A minibinder for a cobalamin biosynthesis protein

The starting design is a helical minibinder of 83 residues, set against a cobalamin biosynthesis protein from Oceanospirillales, or possibly one domain of it.

Target: MSDNGCTNNRFAGSVKAAYVVGIGSERGTPLEVIGQGVMQYLDQLDIDIQDVLVASLEIKQYDPAYGRFAQVHDVPFVTCDAVTLSAVSGCSDPSIPWFDPKSISERSALFFSGAQQLLAPSFSFRLCLGERGVVVSVCKVLRAQVQDRERSEPYLDF

Starting design: RFLRDLRRFLRQFRRQFGVRDLRNLEEFFEARYRRIRRRYGDIDLSHLLYEFFRNMSRRDYERFLRRFGLPPSEAAFQFYDRI

Predicted starting complex, target first:
């Protein structure tokens, strides 16, 4: 029953995606950079964009580049608050600040997938040296054989 | 509930930058929230923070850090560049 009990969005239990793509980017990174980074990594991993749910930090829901990316590909876009993301385990380097694009990317993918580890090492992309870049992480959605997400809802106090 | 979310956010901000007292910053954002709500209707914390930092020049950010006793460290400017 808790498939609709996710506190962050209308994500819980209704998601049909097989993968979660977590995206973190430097401030002002344009749609072109985000899009090329995501699509290039998905191609590298042989993942169809139509099987993907896109995730990031809550503040990114107001960055038009993220929304437009999801709209162009007709895929779901979900976000999670900083406190919740800060508590997510399984990222490759927990010492990296929570606001770092790598941290946001990894933690948002882990949180919304329920996975305990990334599918592959996170991917960094930029068009030109010295320009703003994006970090892309992918997790496979954790599903029990016949159950809804039961471990996806950590209690967060901090 | 804006105030609860603000306190949670500032806790993470305090931990990251090692600042003990952020009451002045909390009051600053609360006052800004009340002004926006009165004029434009309700707004959540993430939206307010996005608009606040997006419109801030680097010089404005330096003044912000100084005003609220936040060290102008490499980490502080990484935050500015990444949020």
């Amino acid at each position: 029953m808790s498939d609709n009990g996710c506190t962050n969005n209308r994500f819980a239990g209704s998601v049909k995606a097989a993968y979660v793509v977590g995206i973190g980017s430097e401030r002002g990174t344009p749609l072109e950079v985000i899009g090329q980074g995501v699509m290039q990594y998905l191609d590298q991993l042989d993942i169809d964009i139509q099987d993907v749910l896109v995730a990031s930090l809550e503040i990114k829901q107001y960055d038009p580049a993220y929304g437009r990316f999801a709209q162009v590909h007709d895929v779901p876009f979900v976000t999670c608050d900083a406190v919740t993301l800060s508590a997510v385990s399984g990222c490759s380097d927990p010492s990296i600040p929570w606001f770092d694009p790598k941290s946001i990317s990894e933690r948002s993918a882990l949180f919304f997938s329920g996975a305990q580890q990334l599918l592959a090492p996170s991917f960094s992309f930029r068009l030109c040296l010295g320009e703003r870049g994006v970090v892309v992480s992918v997790c496979k959605v954790l599903r029990a054989q016949v159950q809804d997400r039961e471990r996806s809802e950590p209690y967060l106090d901090f | 509930r804006f105030l609860r979310d603000l306190r949670r956010f500032l806790r993470q901000f305090r931990r990251q930058f090692g600042v003990r007292d952020l009451r002045n910053l909390e009051e600053f954002f609360e006052a800004r929230y009340r002004r926006i709500r009165r004029r434009y209707g309700d707004i959540d914390l993430s939206h307010l923070l996005y608009e606040f930092f997006r419109n801030m020049s680097r010089r404005d950010y330096e003044r912000f850090l100084r005003r609220f006793g936040l060290p102008p460290s490499e980490a502080a400017f990484q935050f500015y560049d990444r949020i």

Binder helix 1 lies along the target's V83 and P97 to F99, and helix 3 covers its E58, I59, Y62 and D63. Helix 5 and the tail reach the target's R27, K60 and W98 to P101. All structures and binding outcomes here are computed, and none is measured. Each variant makes substitutions in the template, the best binder so far.

1. Binder Q16, in helix 1, rests against target P97 and F99. Does Q16R leave predicted binding better or worse than the template's?

Prediction: Worse. The variant cannot be placed on the target with confidence. A long, charged side chain may suit these nonpolar rings poorly, though there are no reliable contacts to check.

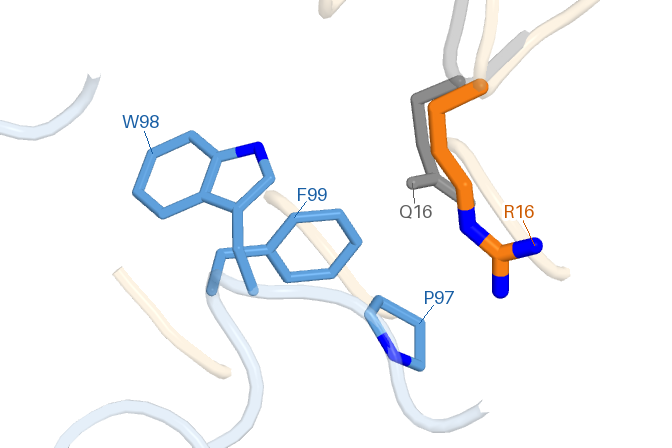
Q16R beside target P97, W98 and F99, with the old side chain gray, the new one orange and target residues blue. Here and below, any dashes link polar atoms that lie close in one sampled model; a bond that most other predictions lack is treated as absent in the text.

2. Binder L49, in helix 3, touches target I59. Where does the L49I variant land relative to the template?

Prediction: On par, and the template stays. Isoleucine still meets I59, and binder R82 adds contact with target F99. Either isomer seems to supply enough nonpolar surface here.

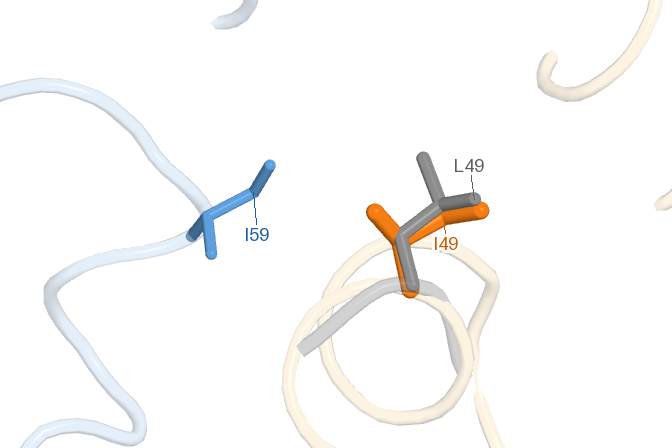
L49I beside target I59.

3. Binder Q12, in helix 1, lies against target V83. Does Q12L improve predicted affinity?

Prediction: Yes, affinity improves, and this variant becomes the template. Leucine reaches target A82, S86 and W98 as well as V83, while binder F9 gains A82 and R82 gains F99. Leucine probably fills this largely nonpolar patch better than a polar amide can.

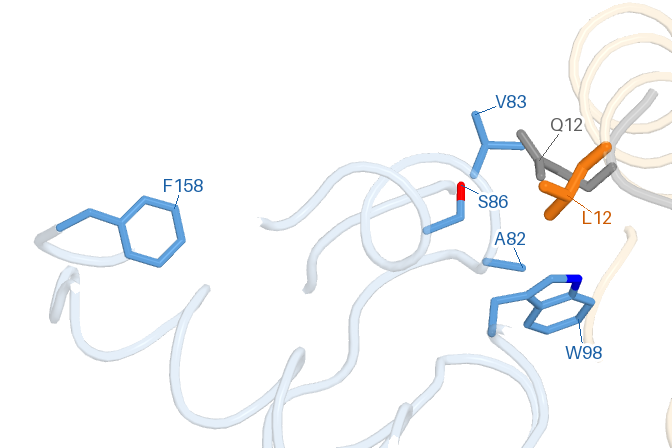
Q12L among target A82, V83, S86, W98 and F158.

4. Binder L12 touches target A82, V83, S86 and W98, while A75, in helix 5, only grazes target F99. Are L12F and A75R together likely to strengthen binding?

Prediction: No, they probably weaken it. R75 reaches target P97 and F99, but F12 misses A82. Binder F9, Q16 and S46 lose contact with target A82, F99 and I59, respectively. The added bulk may disturb the fit, though neither substitution can be blamed alone.

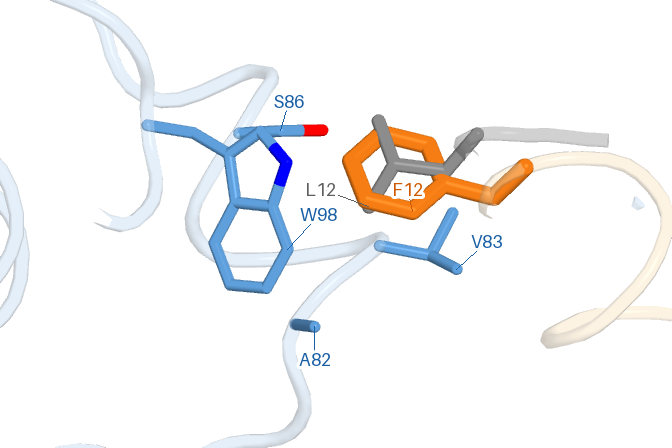
L12F among target A82, V83, S86 and W98.

5. Binder F79, in helix 5, sits against target W98 and F99. Is predicted binding better or worse with F79Y?

Prediction: Worse. Tyrosine keeps both aromatic neighbours, but binder S46 and L49 lose target I59, and the backbone of binder Y80 loses its hydrogen bond to target R27. Making room for the hydroxyl may nudge the binder out of position.

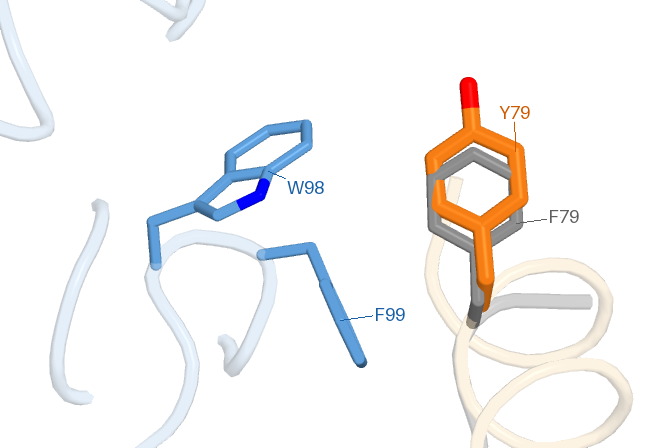
F79Y beside target W98 and F99.

6. In binder helix 5, Q78 skims target F99, while Y80 lies against target R27 and hydrogen-bonds to it through both side chain and backbone. Where does a variant with Q78E and Y80V land?

Prediction: Level with the template, which stays. E78 remains peripheral, and V80 keeps only the backbone bond. Binder I83 gains target L57, while R82 loses its packing against target D100. The tyrosine ring appears dispensable, unless the substitutions offset each other.

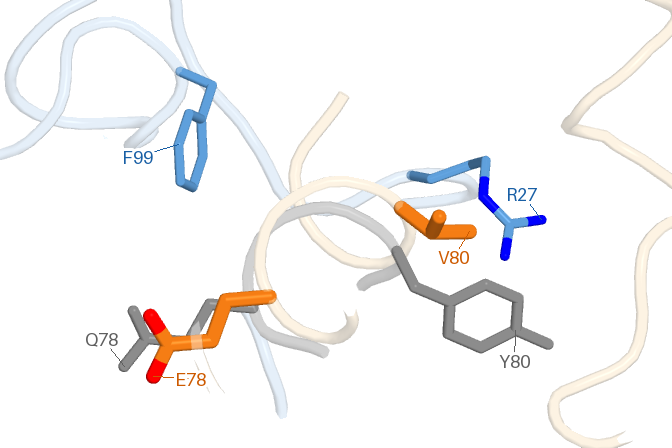
Y80V and Q78E with target R27 and F99.

7. Binder S46, in helix 3, hydrogen-bonds to target E58 and touches both E58 and I59. Does S46H raise predicted affinity?

Prediction: No, affinity drops. Histidine keeps the bond to E58 and meets target Y62, but loses I59. Binder L49 also loses I59, and F9 loses target A82. The ring is probably too large to let helix 3 sit close.

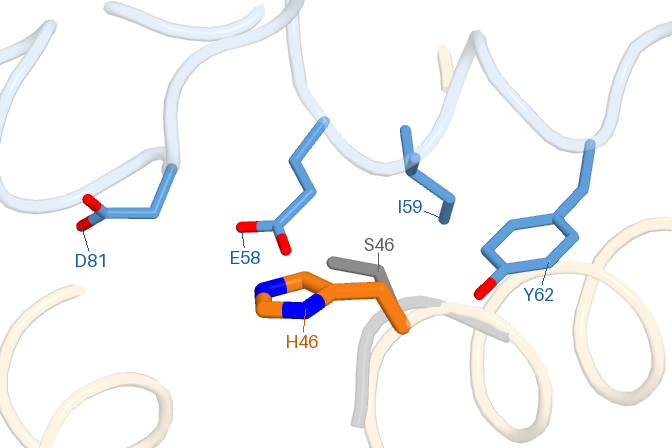
S46H near target E58, I59, Y62 and D81.

8. Binder Y50, in helix 3, nestles against target I59, Y62 and D63 and hydrogen-bonds to the backbone of Y62. Is Y50V likely to strengthen binding?

Prediction: No, it probably weakens binding greatly, and no trustworthy placement emerges. Valine lacks both the reach of the ring and its hydroxyl, which suggests that tyrosine anchors this helix.

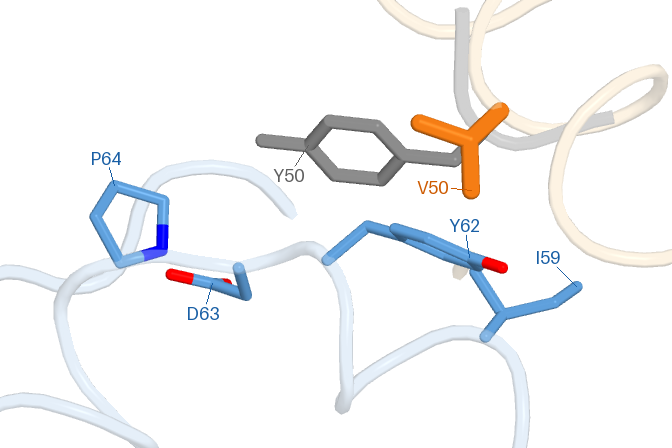
Y50V near target I59, Y62, D63 and P64.

9. The template still has S46, touching target I59 and hydrogen-bonded to target E58. Does S46A leave predicted binding better or worse?

Prediction: Better, and the substitution is carried forward. Alanine gives up the hydrogen bond but fits against target E58, I59 and Y62. Since histidine kept that bond and fared worse, a small, snug side chain seems to matter more.

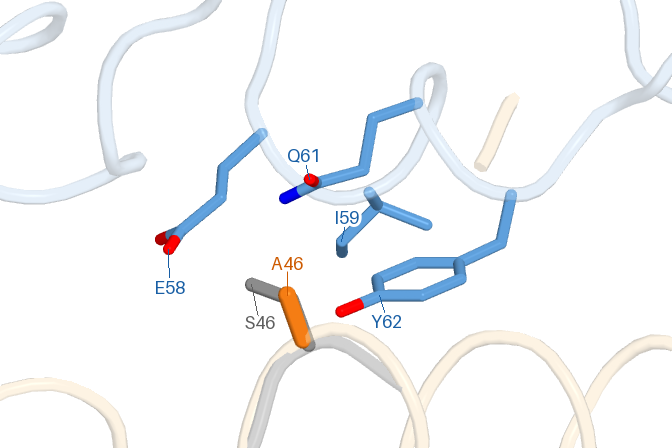
S46A near target E58, I59, Q61 and Y62.

10. Binder Q78 now touches target F99. The terminal I83 contacts target I59 and W98, and its backbone hydrogen-bonds to target K60. Where do Q78E and I83L together land?

Prediction: Below the template. E78 only brushes F99, and L83 loses W98 while keeping I59 and K60. The backbone of binder M56 gains a bond to target R27. Thinner contact with the aromatic pair may be the cost. Q78E also appeared in a neutral variant, but on another template, so I83L is not isolated as the cause.

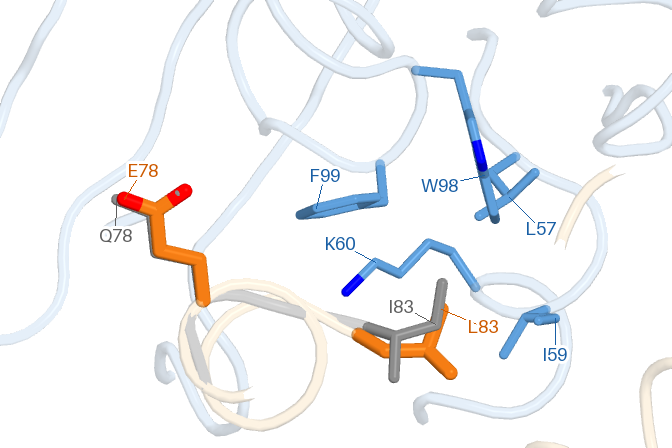
I83L and Q78E with target L57, I59, K60, W98 and F99.

11. Binder L12 fits among target A82, V83, S86 and W98. Does L12I improve predicted affinity?

Prediction: No, affinity falls. Isoleucine keeps the nonpolar neighbours but misses S86, and binder F17 loses target F99. Branching nearer the backbone probably fits less well, so this site appears to select for shape as well as hydrophobicity.

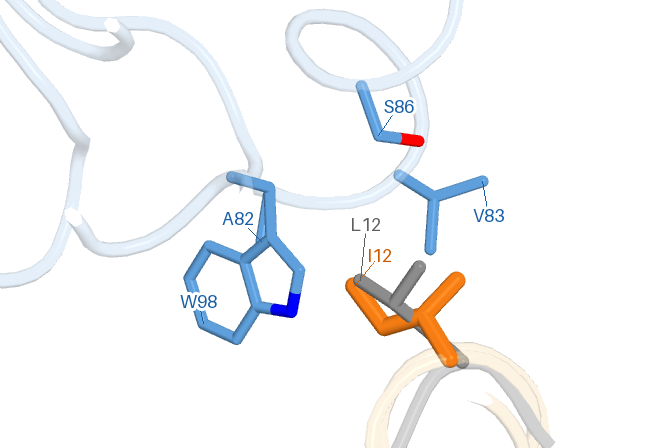
L12I among target A82, V83, S86 and W98.

12. Binder Y80 still rests on target R27 and hydrogen-bonds to it. Is Y80D likely to strengthen binding?

Prediction: No, it probably weakens it. The binder shifts, and D80 leaves R27 and merely grazes target E26 and P101. Binder M56 and F79 pick up R27, but binder D81 loses its backbone pairing with it, F79 loses target W98 and F17 loses target F99. An acid might seem a natural partner for arginine, but the target's nearby E26 and D100 may repel it.

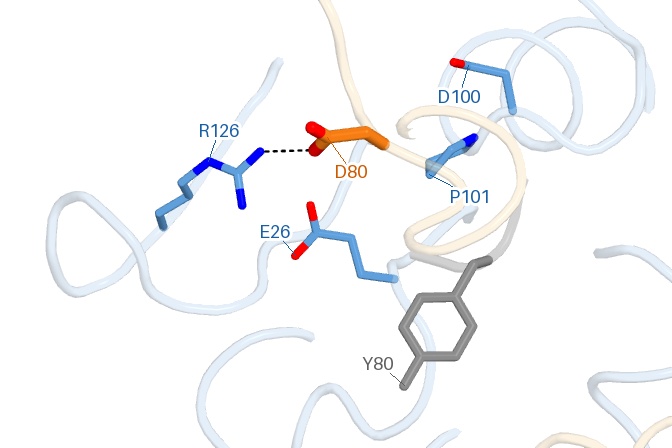
Y80D with the two designs superposed, showing target E26, D100, P101 and R126.

13. Binder Q16 touches target F99. Binder D44, in a loop, touches and hydrogen-bonds to target Y62, close to the like charge of target E58. Is predicted binding better or worse with Q16I and D44I?

Prediction: Far worse, with no dependable model of the complex. Losing the bond to Y62 may outweigh any relief from repulsion, or isoleucine may fit poorly in helix 1. The two effects cannot be separated.

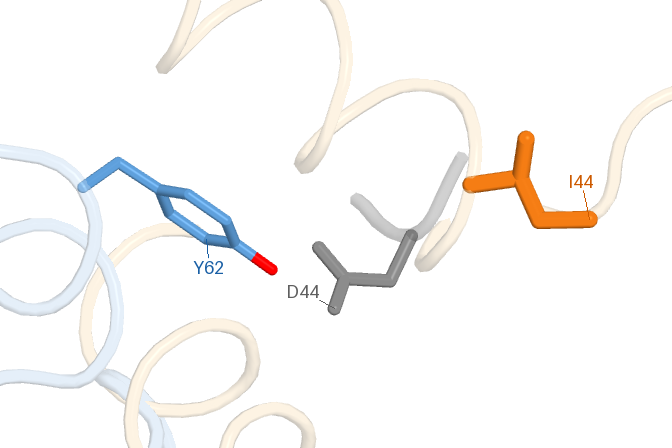
D44I beside target Y62, with the variant laid onto the template's pose.

14. Binder H47, in helix 3, touches target Y62. Binder R82, in helix 5, lies along target F99, D100 and P101, forming a salt bridge with D100. Where does a variant with H47F and R82Y land?

Prediction: Above the template, which it replaces. F47 keeps Y62. Y82 gives up the salt bridge but retains its neighbours and adds target E26, and its backbone takes over the bond to target K60 from binder I83. Aromatic packing may explain the gain, though the credit belongs to the pair.

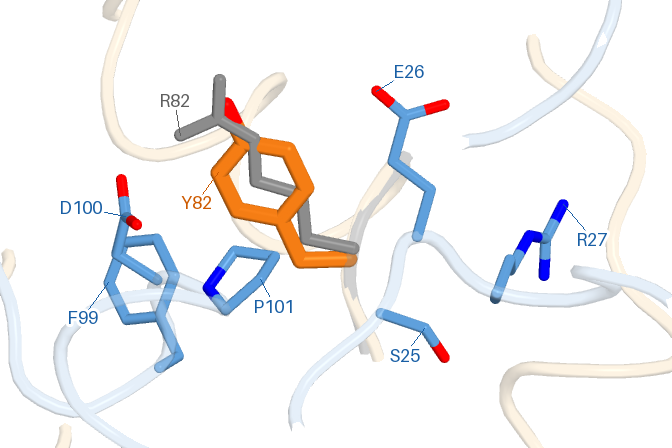
R82Y among target S25, E26, R27, F99, D100 and P101.

15. Binder Y80 retains its packing and hydrogen bonds with target R27. Does Y80H improve predicted affinity?

Prediction: Yes, affinity improves, and the substitution is kept. Histidine preserves the side-chain and backbone bonds without the packing, while binder F53 loses its backbone bond to R27. The contacts do not explain the gain, though a compact polar ring may fit more easily.

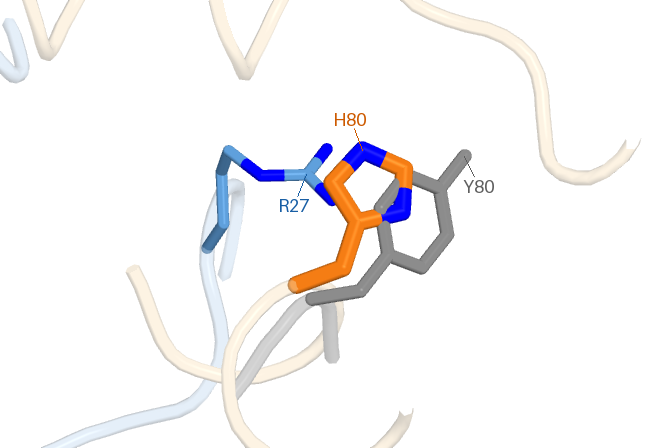
Y80H beside target R27.

The best design carries Q12L, S46A, H47F, Y80H and R82Y. It is predicted to bind far better than the starting design, with a confidently modelled interface.

Final design: RFLRDLRRFLRLFRRQFGVRDLRNLEEFFEARYRRIRRRYGDIDLAFLLYEFFRNMSRRDYERFLRRFGLPPSEAAFQFHDYI

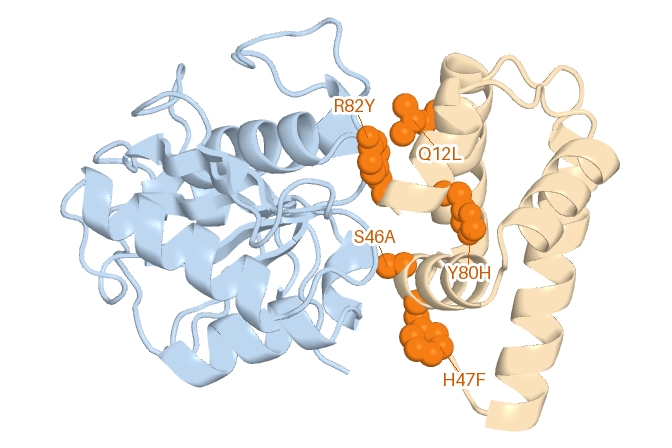
The final complex, with the target pale blue, the binder pale orange and side chains that differ from the start as orange spheres.

The predictions favor close nonpolar packing around the target's V83, W98 and F99, with leucine at binder position 12 and phenylalanine at 79. Against the target's E58 to D63, they favor a small alanine at 46 and an anchoring tyrosine at 50, while 49 accepts leucine or isoleucine. Phenylalanine at 47 and tyrosine at 82 are favored as a pair. At target R27, they favor histidine at 80 and intact backbone hydrogen bonds from binder positions 80 and 81.

The predictions argue against isoleucine at 12, arginine at 16, histidine at 46, valine at 50, tyrosine at 79 and aspartate at 80. Binder D44 and I83 seem worth keeping, although each was changed only alongside another residue.